# A nanobody against the strand and helix of FlbD

A lone phenylalanine, set among glutamates on a β-strand, is the only aromatic residue in this site on FlbD, a flagellar protein from Bacillota. Beside the strand runs a helix that mixes aliphatic and charged side chains. All structures and binding effects described here were computed, and none has been checked by experiment.

Target sequence: MIYLSRLNGEILAINSDLIEFIEETPNTVISMTTGRKIVVLEGIDEVIDKILEYKRRIFVEDTPITKYRRNEV

Starting nanobody: QVQLQQSGGGLVQAGGSLRLSCAASGRTSKLYQFGWFRQAPGKEREFVGGIYRSNGYTTYADSVRGRFTISRDDAKATVYLQMNSLKPEDTAVYYCATSRRFSLNGREEVYDIWGQGTQVTVSS

Residues are numbered sequentially along each chain, without an antibody numbering scheme. The site spanned Glu20 to Glu24 on the target's strand, including that phenylalanine, Phe21, and the helical face from Ile44 to Arg56. Each variant carried one or more swaps and was compared with the baseline, the best design up to that point.

## CDR3 and its neighbors across strand and helix

The first variant combined S29D in CDR1 with L104P in CDR3, and the predicted effect was strongly negative. The nanobody's Ser29 had made no lasting contact, whereas its Leu104 had rested against target Ile51 and Lys55. The variant could not be placed reliably on FlbD. Proline shortens the side chain and constrains the backbone, making it a plausible cause, but the swaps were not tested separately.

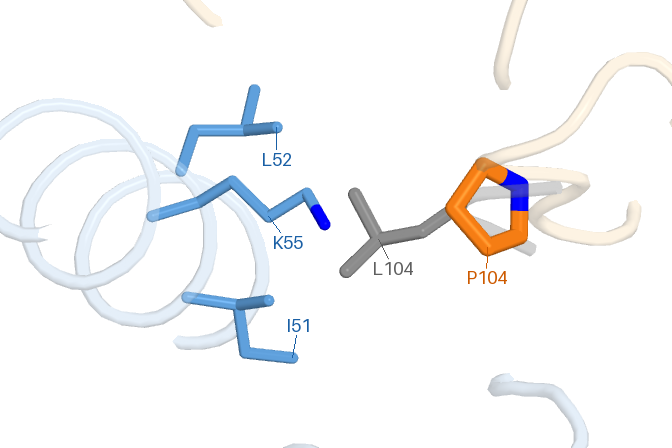
L104P overlaid on the earlier pose near Ile51, Leu52 and Lys55, with the old side chain gray, the new one orange and target residues blue. The close-ups each come from a single predicted structure, whose polar contacts are dashed; the text follows the consensus of the predictions, so the two can differ.

R101L, in CDR3, was predicted to be harmful. The nanobody's Arg101 had lain against target Phe21, and with leucine the binding mode became uncertain. Leucine is greasy enough for an aromatic neighbor, so arginine's reach or its positive charge beside an acidic strand may have mattered.

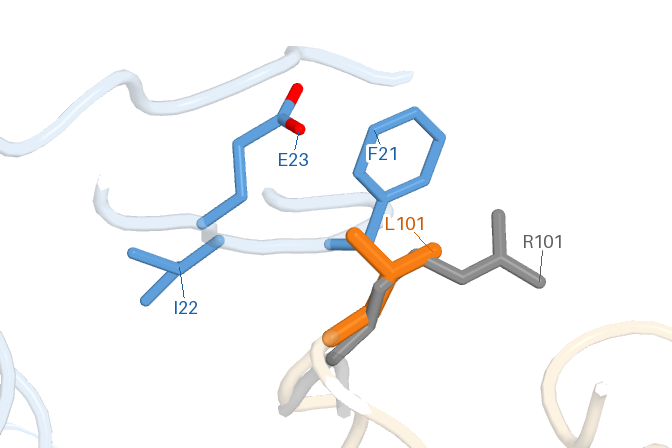
R101L beside target Phe21, Ile22 and Glu23.

At the next CDR3 position, F102Q was predicted to destabilize the complex severely. Phe102 had tied the two parts of the site together: its backbone hydrogen-bonded to the backbone of target Ile22, while its ring nestled among Ile22, Ile48, Ile51 and Leu52. No dependable arrangement emerged with glutamine, whose polar amide probably suited this hydrophobic hollow poorly.

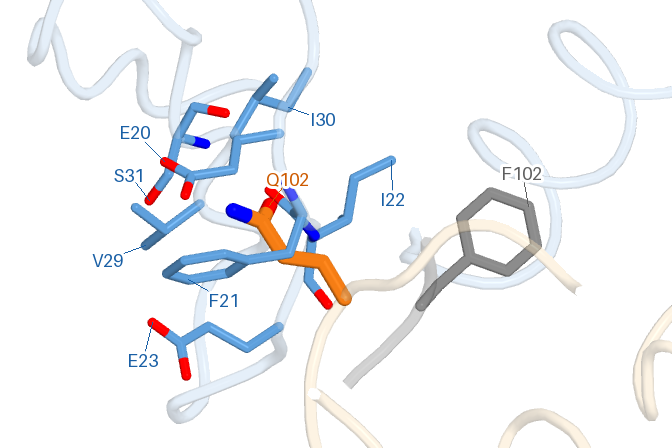
F102Q overlaid on the earlier pose, with target residues including Glu20, Phe21, Ile22 and Glu23.

The CDR2 swap Y52M had a negative predicted effect. The nanobody's Tyr52 had covered target Leu52, and the methionine variant lacked a well-defined position on the target. A flexible chain may have been a poor substitute for a broad, rigid ring on the helix surface.

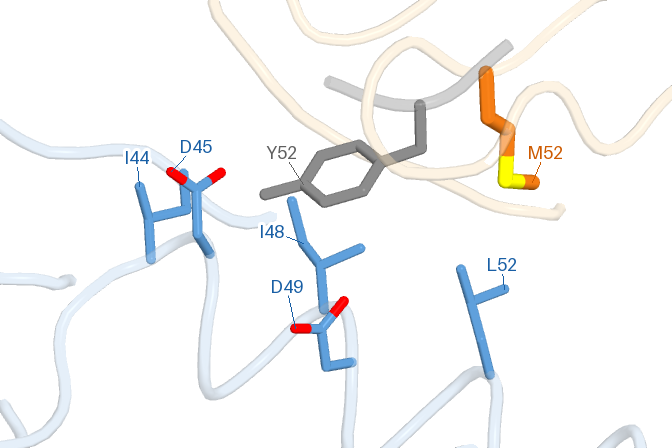
Y52M near target Asp45, Ile48, Asp49 and Leu52.

Together, Y32I in CDR1 and R101P in CDR3 were predicted to be very harmful. The pair removed the tyrosine that had leaned on target Ile44 and Ile48 and the arginine that had met Phe21, leaving the docking unresolved. Proline could also have distorted the loop just before Phe102, though neither swap could be blamed individually.

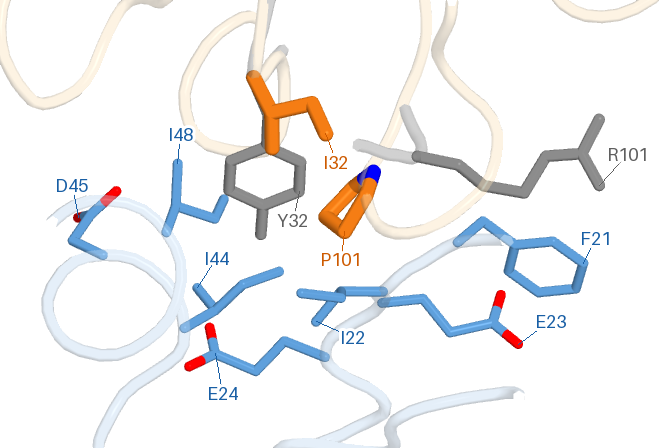
Y32I and R101P overlaid on the earlier pose near target Phe21, Glu23, Ile44 and Ile48.

For L104D alone, the predicted effect was sharply negative. The nanobody's leucine had contacted target Ile51 and Lys55, but no trustworthy complex was obtained with aspartate. A nearby lysine might seem to invite an acid. However, much of a lysine side chain is hydrocarbon, and this spot apparently favored nonpolar packing.

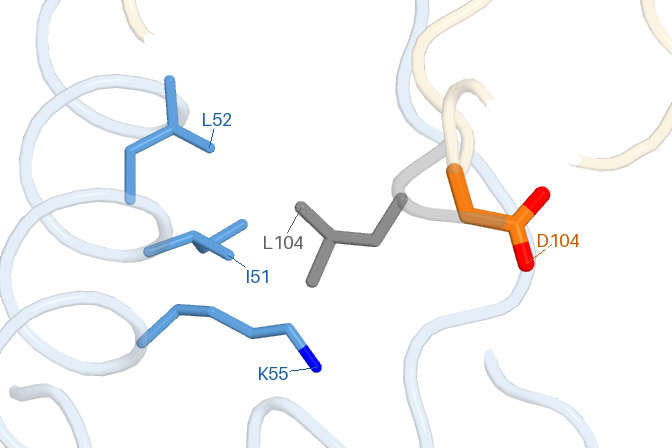
L104D overlaid on the earlier pose beside target Ile51, Leu52 and Lys55.

F102M was predicted to be highly destabilizing. Methionine kept the nanobody's side chain hydrophobic, yet gave no convincing fit to replace that of phenylalanine among target Ile22, Ile48, Ile51 and Leu52. Taken with the glutamine result, this suggested that the hollow needed the bulk and flat shape of a ring as well as greasiness.

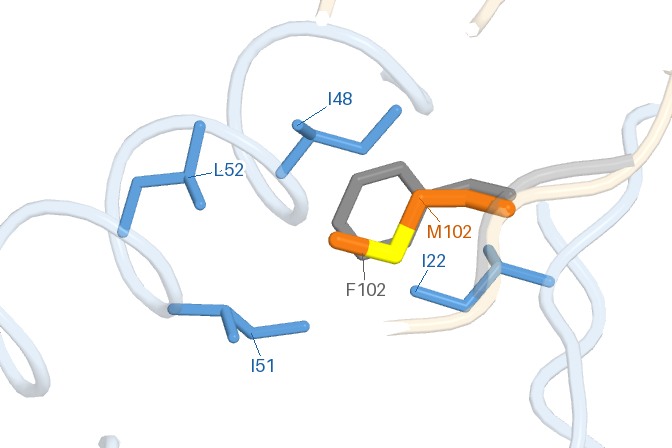
F102M among target Ile22, Ile48, Ile51 and Leu52.

## CDR2 along the helix

Y57T was predicted to be harmless, with no real gain either. The nanobody's Tyr57 had stretched across target Leu52, Lys55 and Arg56, while the shorter threonine only grazed Leu52. In this background the ring's contacts seemed dispensable. The starting design remained the baseline.

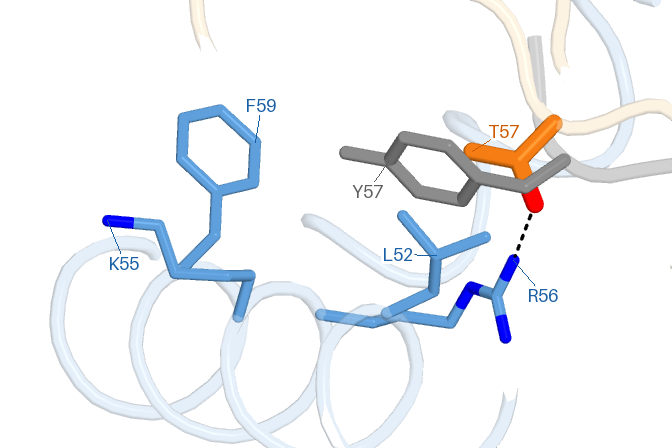
Y57T near target Leu52, Lys55, Arg56 and Phe59.

Pairing Y52R with S54T had a large negative predicted effect. In the baseline, nanobody Tyr52 had packed against target Leu52 and Ser54 had hydrogen-bonded to Asp49; the variant's placement was unreliable. Loss of the ring would fit the methionine result at position 52, although threonine's added methyl group could also have contributed.

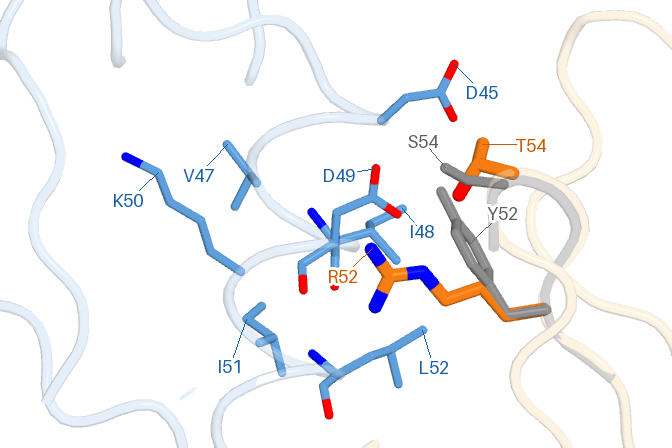
Y52R and S54T overlaid on the earlier pose near target Asp45, Ile48, Asp49 and Leu52.

## CDR3 beside the acidic strand

R101D was predicted to do substantial harm. The nanobody lost the arginine that had lain on target Phe21, and no clear binding mode remained. Aspartate is short and brings negative charge toward a strand bearing Glu20, Glu23 and Glu24. Repulsion could explain why it fared worse than neutral leucine.

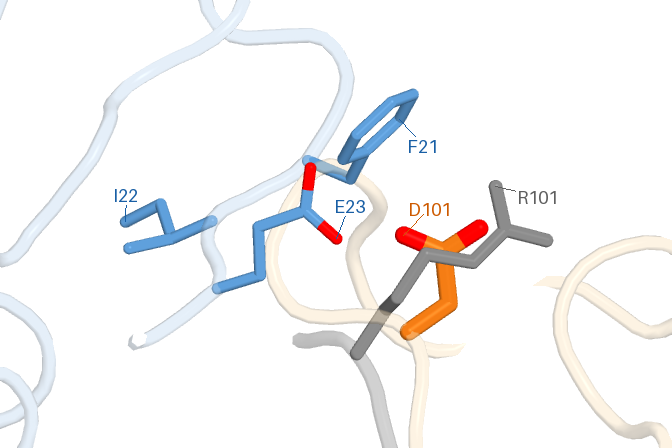
R101D overlaid on the earlier pose beside target Phe21, Ile22 and Glu23.

Farther along CDR3, V110M was predicted to stabilize the complex greatly. Valine had made no persistent contact, but the longer methionine reached target Glu20 and Phe21. Its flexible, nonpolar chain probably supplied useful packing against the ring and the hydrocarbon part of the glutamate. Nanobody Leu104 also traded its contact with Ile51 for one with Leu52. This variant became the baseline.

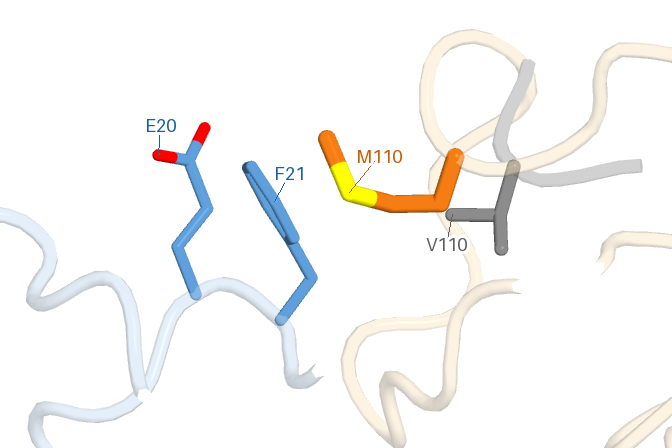
V110M beside target Glu20 and Phe21.

## The helix face and the surrounding loops

Y57T was tried again, now with Met110 present, and was predicted to be harmful. Threonine kept no steady hold on the target, where tyrosine had contacted Leu52, Lys55 and Arg56. Nanobody Tyr52 registered a contact with Leu52, and Leu104 moved from Leu52 back to Ile51. These contacts did not fully explain the difference from the earlier test, but a swap tolerated in one background evidently need not be tolerated in another.

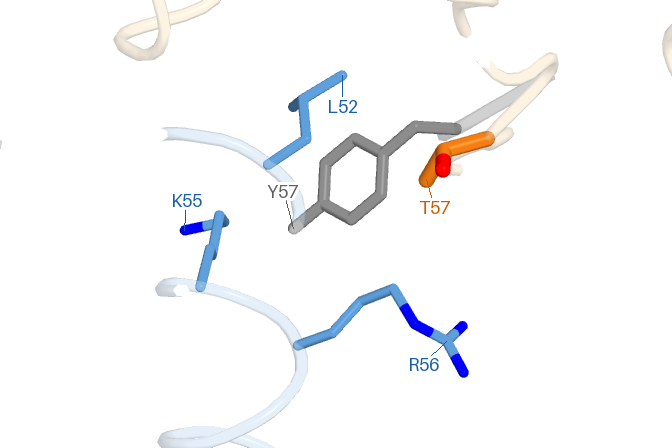
Y57T beside target Leu52, Lys55 and Arg56.

The predicted effect of R53L in CDR2 was strongly negative. The nanobody's Arg53 had formed a salt bridge with target Asp45, whereas leucine found no lasting partner. The nanobody shifted, and both its Tyr57 and Leu104 lost contact with target Leu52. The charge pair may therefore have helped to position the other residues along the helix.

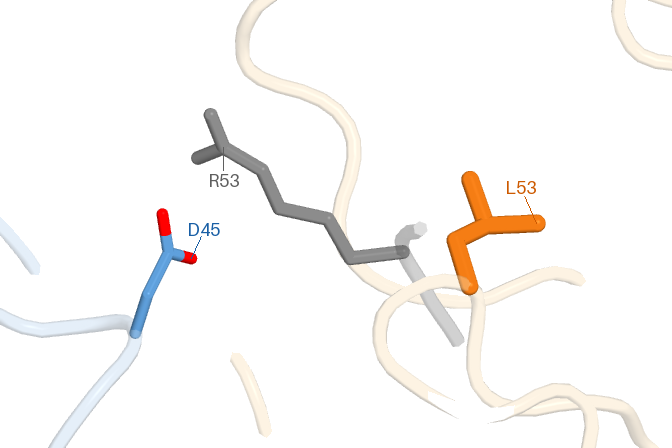
R53L near target Asp45.

Q33M, in CDR1, was predicted to be helpful. Neither the glutamine nor the methionine touched FlbD consistently, so direct contacts did not explain the gain. An effect on the nanobody's own packing next to Tyr32 was possible but unproven. Met33 joined Met110 in the new baseline.

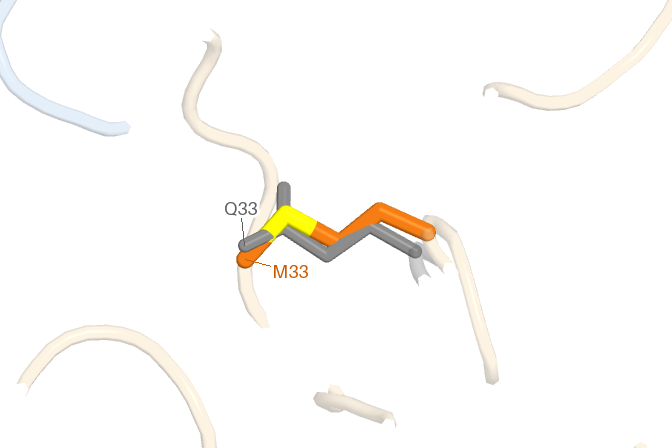
Q33M, with no target residue close enough to be drawn.

N55K in CDR2 and S103T in CDR3 were together predicted to destabilize the complex markedly. Nanobody Asn55 had only brushed target Leu52, Glu53 and Arg56, and lysine made a salt bridge with Glu53. Thr103 retained serine's hydrogen bond to the Glu20 backbone and its contact with Phe21, while Leu104 switched from Leu52 to Ile51. The contacts offered no clear reason for the loss, and an added salt bridge was no guarantee of a better prediction.

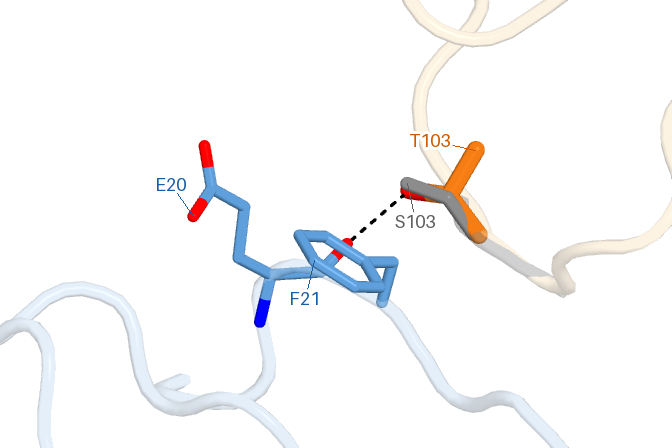
S103T beside target Glu20 and Phe21.

The CDR2 pair R53K and N55G had a positive predicted effect. Where the nanobody's arginine had paired with target Asp45, lysine bridged both Asp45 and Asp49 and laid its chain against Ile48 and Leu52. Gly55 gave up asparagine's faint contacts, and Ser54 lost its hydrogen bond to Asp49. Lysine's fit to this acidic and greasy patch, glycine's backbone freedom, or both could have produced the gain. Both swaps entered the baseline.

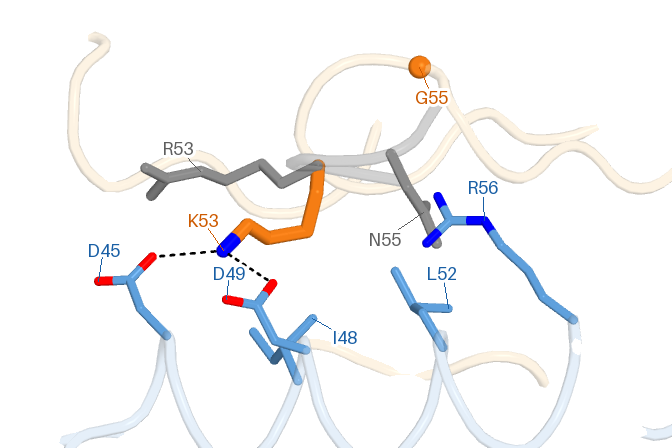
R53K and N55G near target Asp45, Ile48, Asp49, Leu52 and Arg56.

Combining R101V with M110Y in CDR3 was predicted to be very harmful. Nanobody Val101 still touched target Phe21 and also met Glu23. Tyr110 kept methionine's contacts with Glu20 and Phe21 and added a hydrogen bond to Glu20. These contacts did not account for the decline. Losing arginine's length and charge would agree with the earlier results at position 101, but a cost from tyrosine could not be excluded.

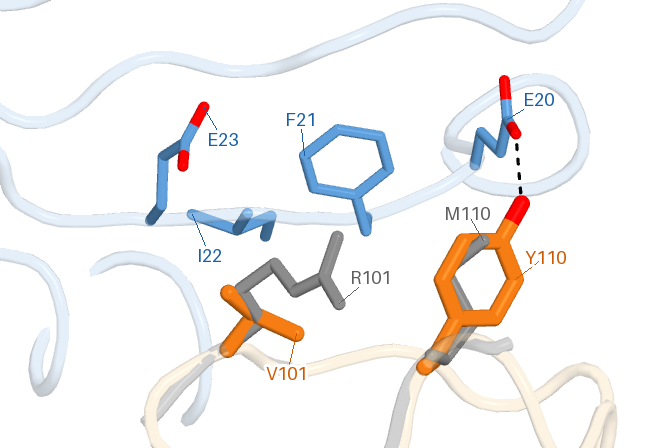
R101V and M110Y beside target Glu20, Phe21, Ile22 and Glu23.

## The whole interface

The best design carried Q33M, R53K, N55G and V110M. It was predicted to bind far better than the starting nanobody, and its interface was modeled with confidence.

Final nanobody: QVQLQQSGGGLVQAGGSLRLSCAASGRTSKLYMFGWFRQAPGKEREFVGGIYKSGGYTTYADSVRGRFTISRDDAKATVYLQMNSLKPEDTAVYYCATSRRFSLNGREEMYDIWGQGTQVTVSS

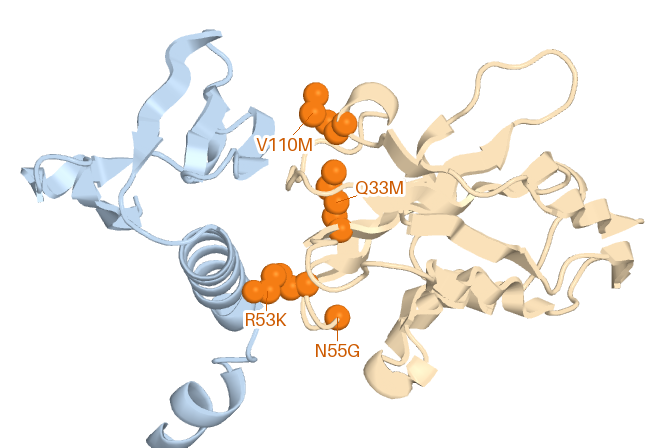
The final complex, with the target pale blue, the nanobody pale orange and side chains that differ from the start shown as orange spheres.

At the center of the site, the predictions favored an aromatic ring at nanobody position 102, wedged among target Ile22, Ile48, Ile51 and Leu52, with its backbone paired to the strand. Along that strand they favored a long, positive Arg101 and a flexible, nonpolar Met110, both against Phe21. Ser103 added a hydrogen bond to the Glu20 backbone, and the untested Lys30 formed a salt bridge with Glu24.

On the helix, the predictions favored a positive side chain at nanobody position 53 facing target Asp45 and Asp49, best realized as lysine alongside Gly55. Hydrophobic cover came from Tyr32 on Ile44 and Ile48, Tyr57 on Leu52 and Lys55, and Leu104 on Lys55, while the backbone of Gly56 hydrogen-bonded to target Arg56. Tyr52 was worth keeping although it was not among the final contacts, and Met33 was preferred without touching the target.

The predictions argued against acids at nanobody positions 101 and 104, a neutral leucine at 53 or 101, and flexible chains in place of the rings at 52 and 102. They also disfavored shortening Tyr57 once Met110 was present. Proline in CDR3 was suspect, though it was only tried alongside other swaps.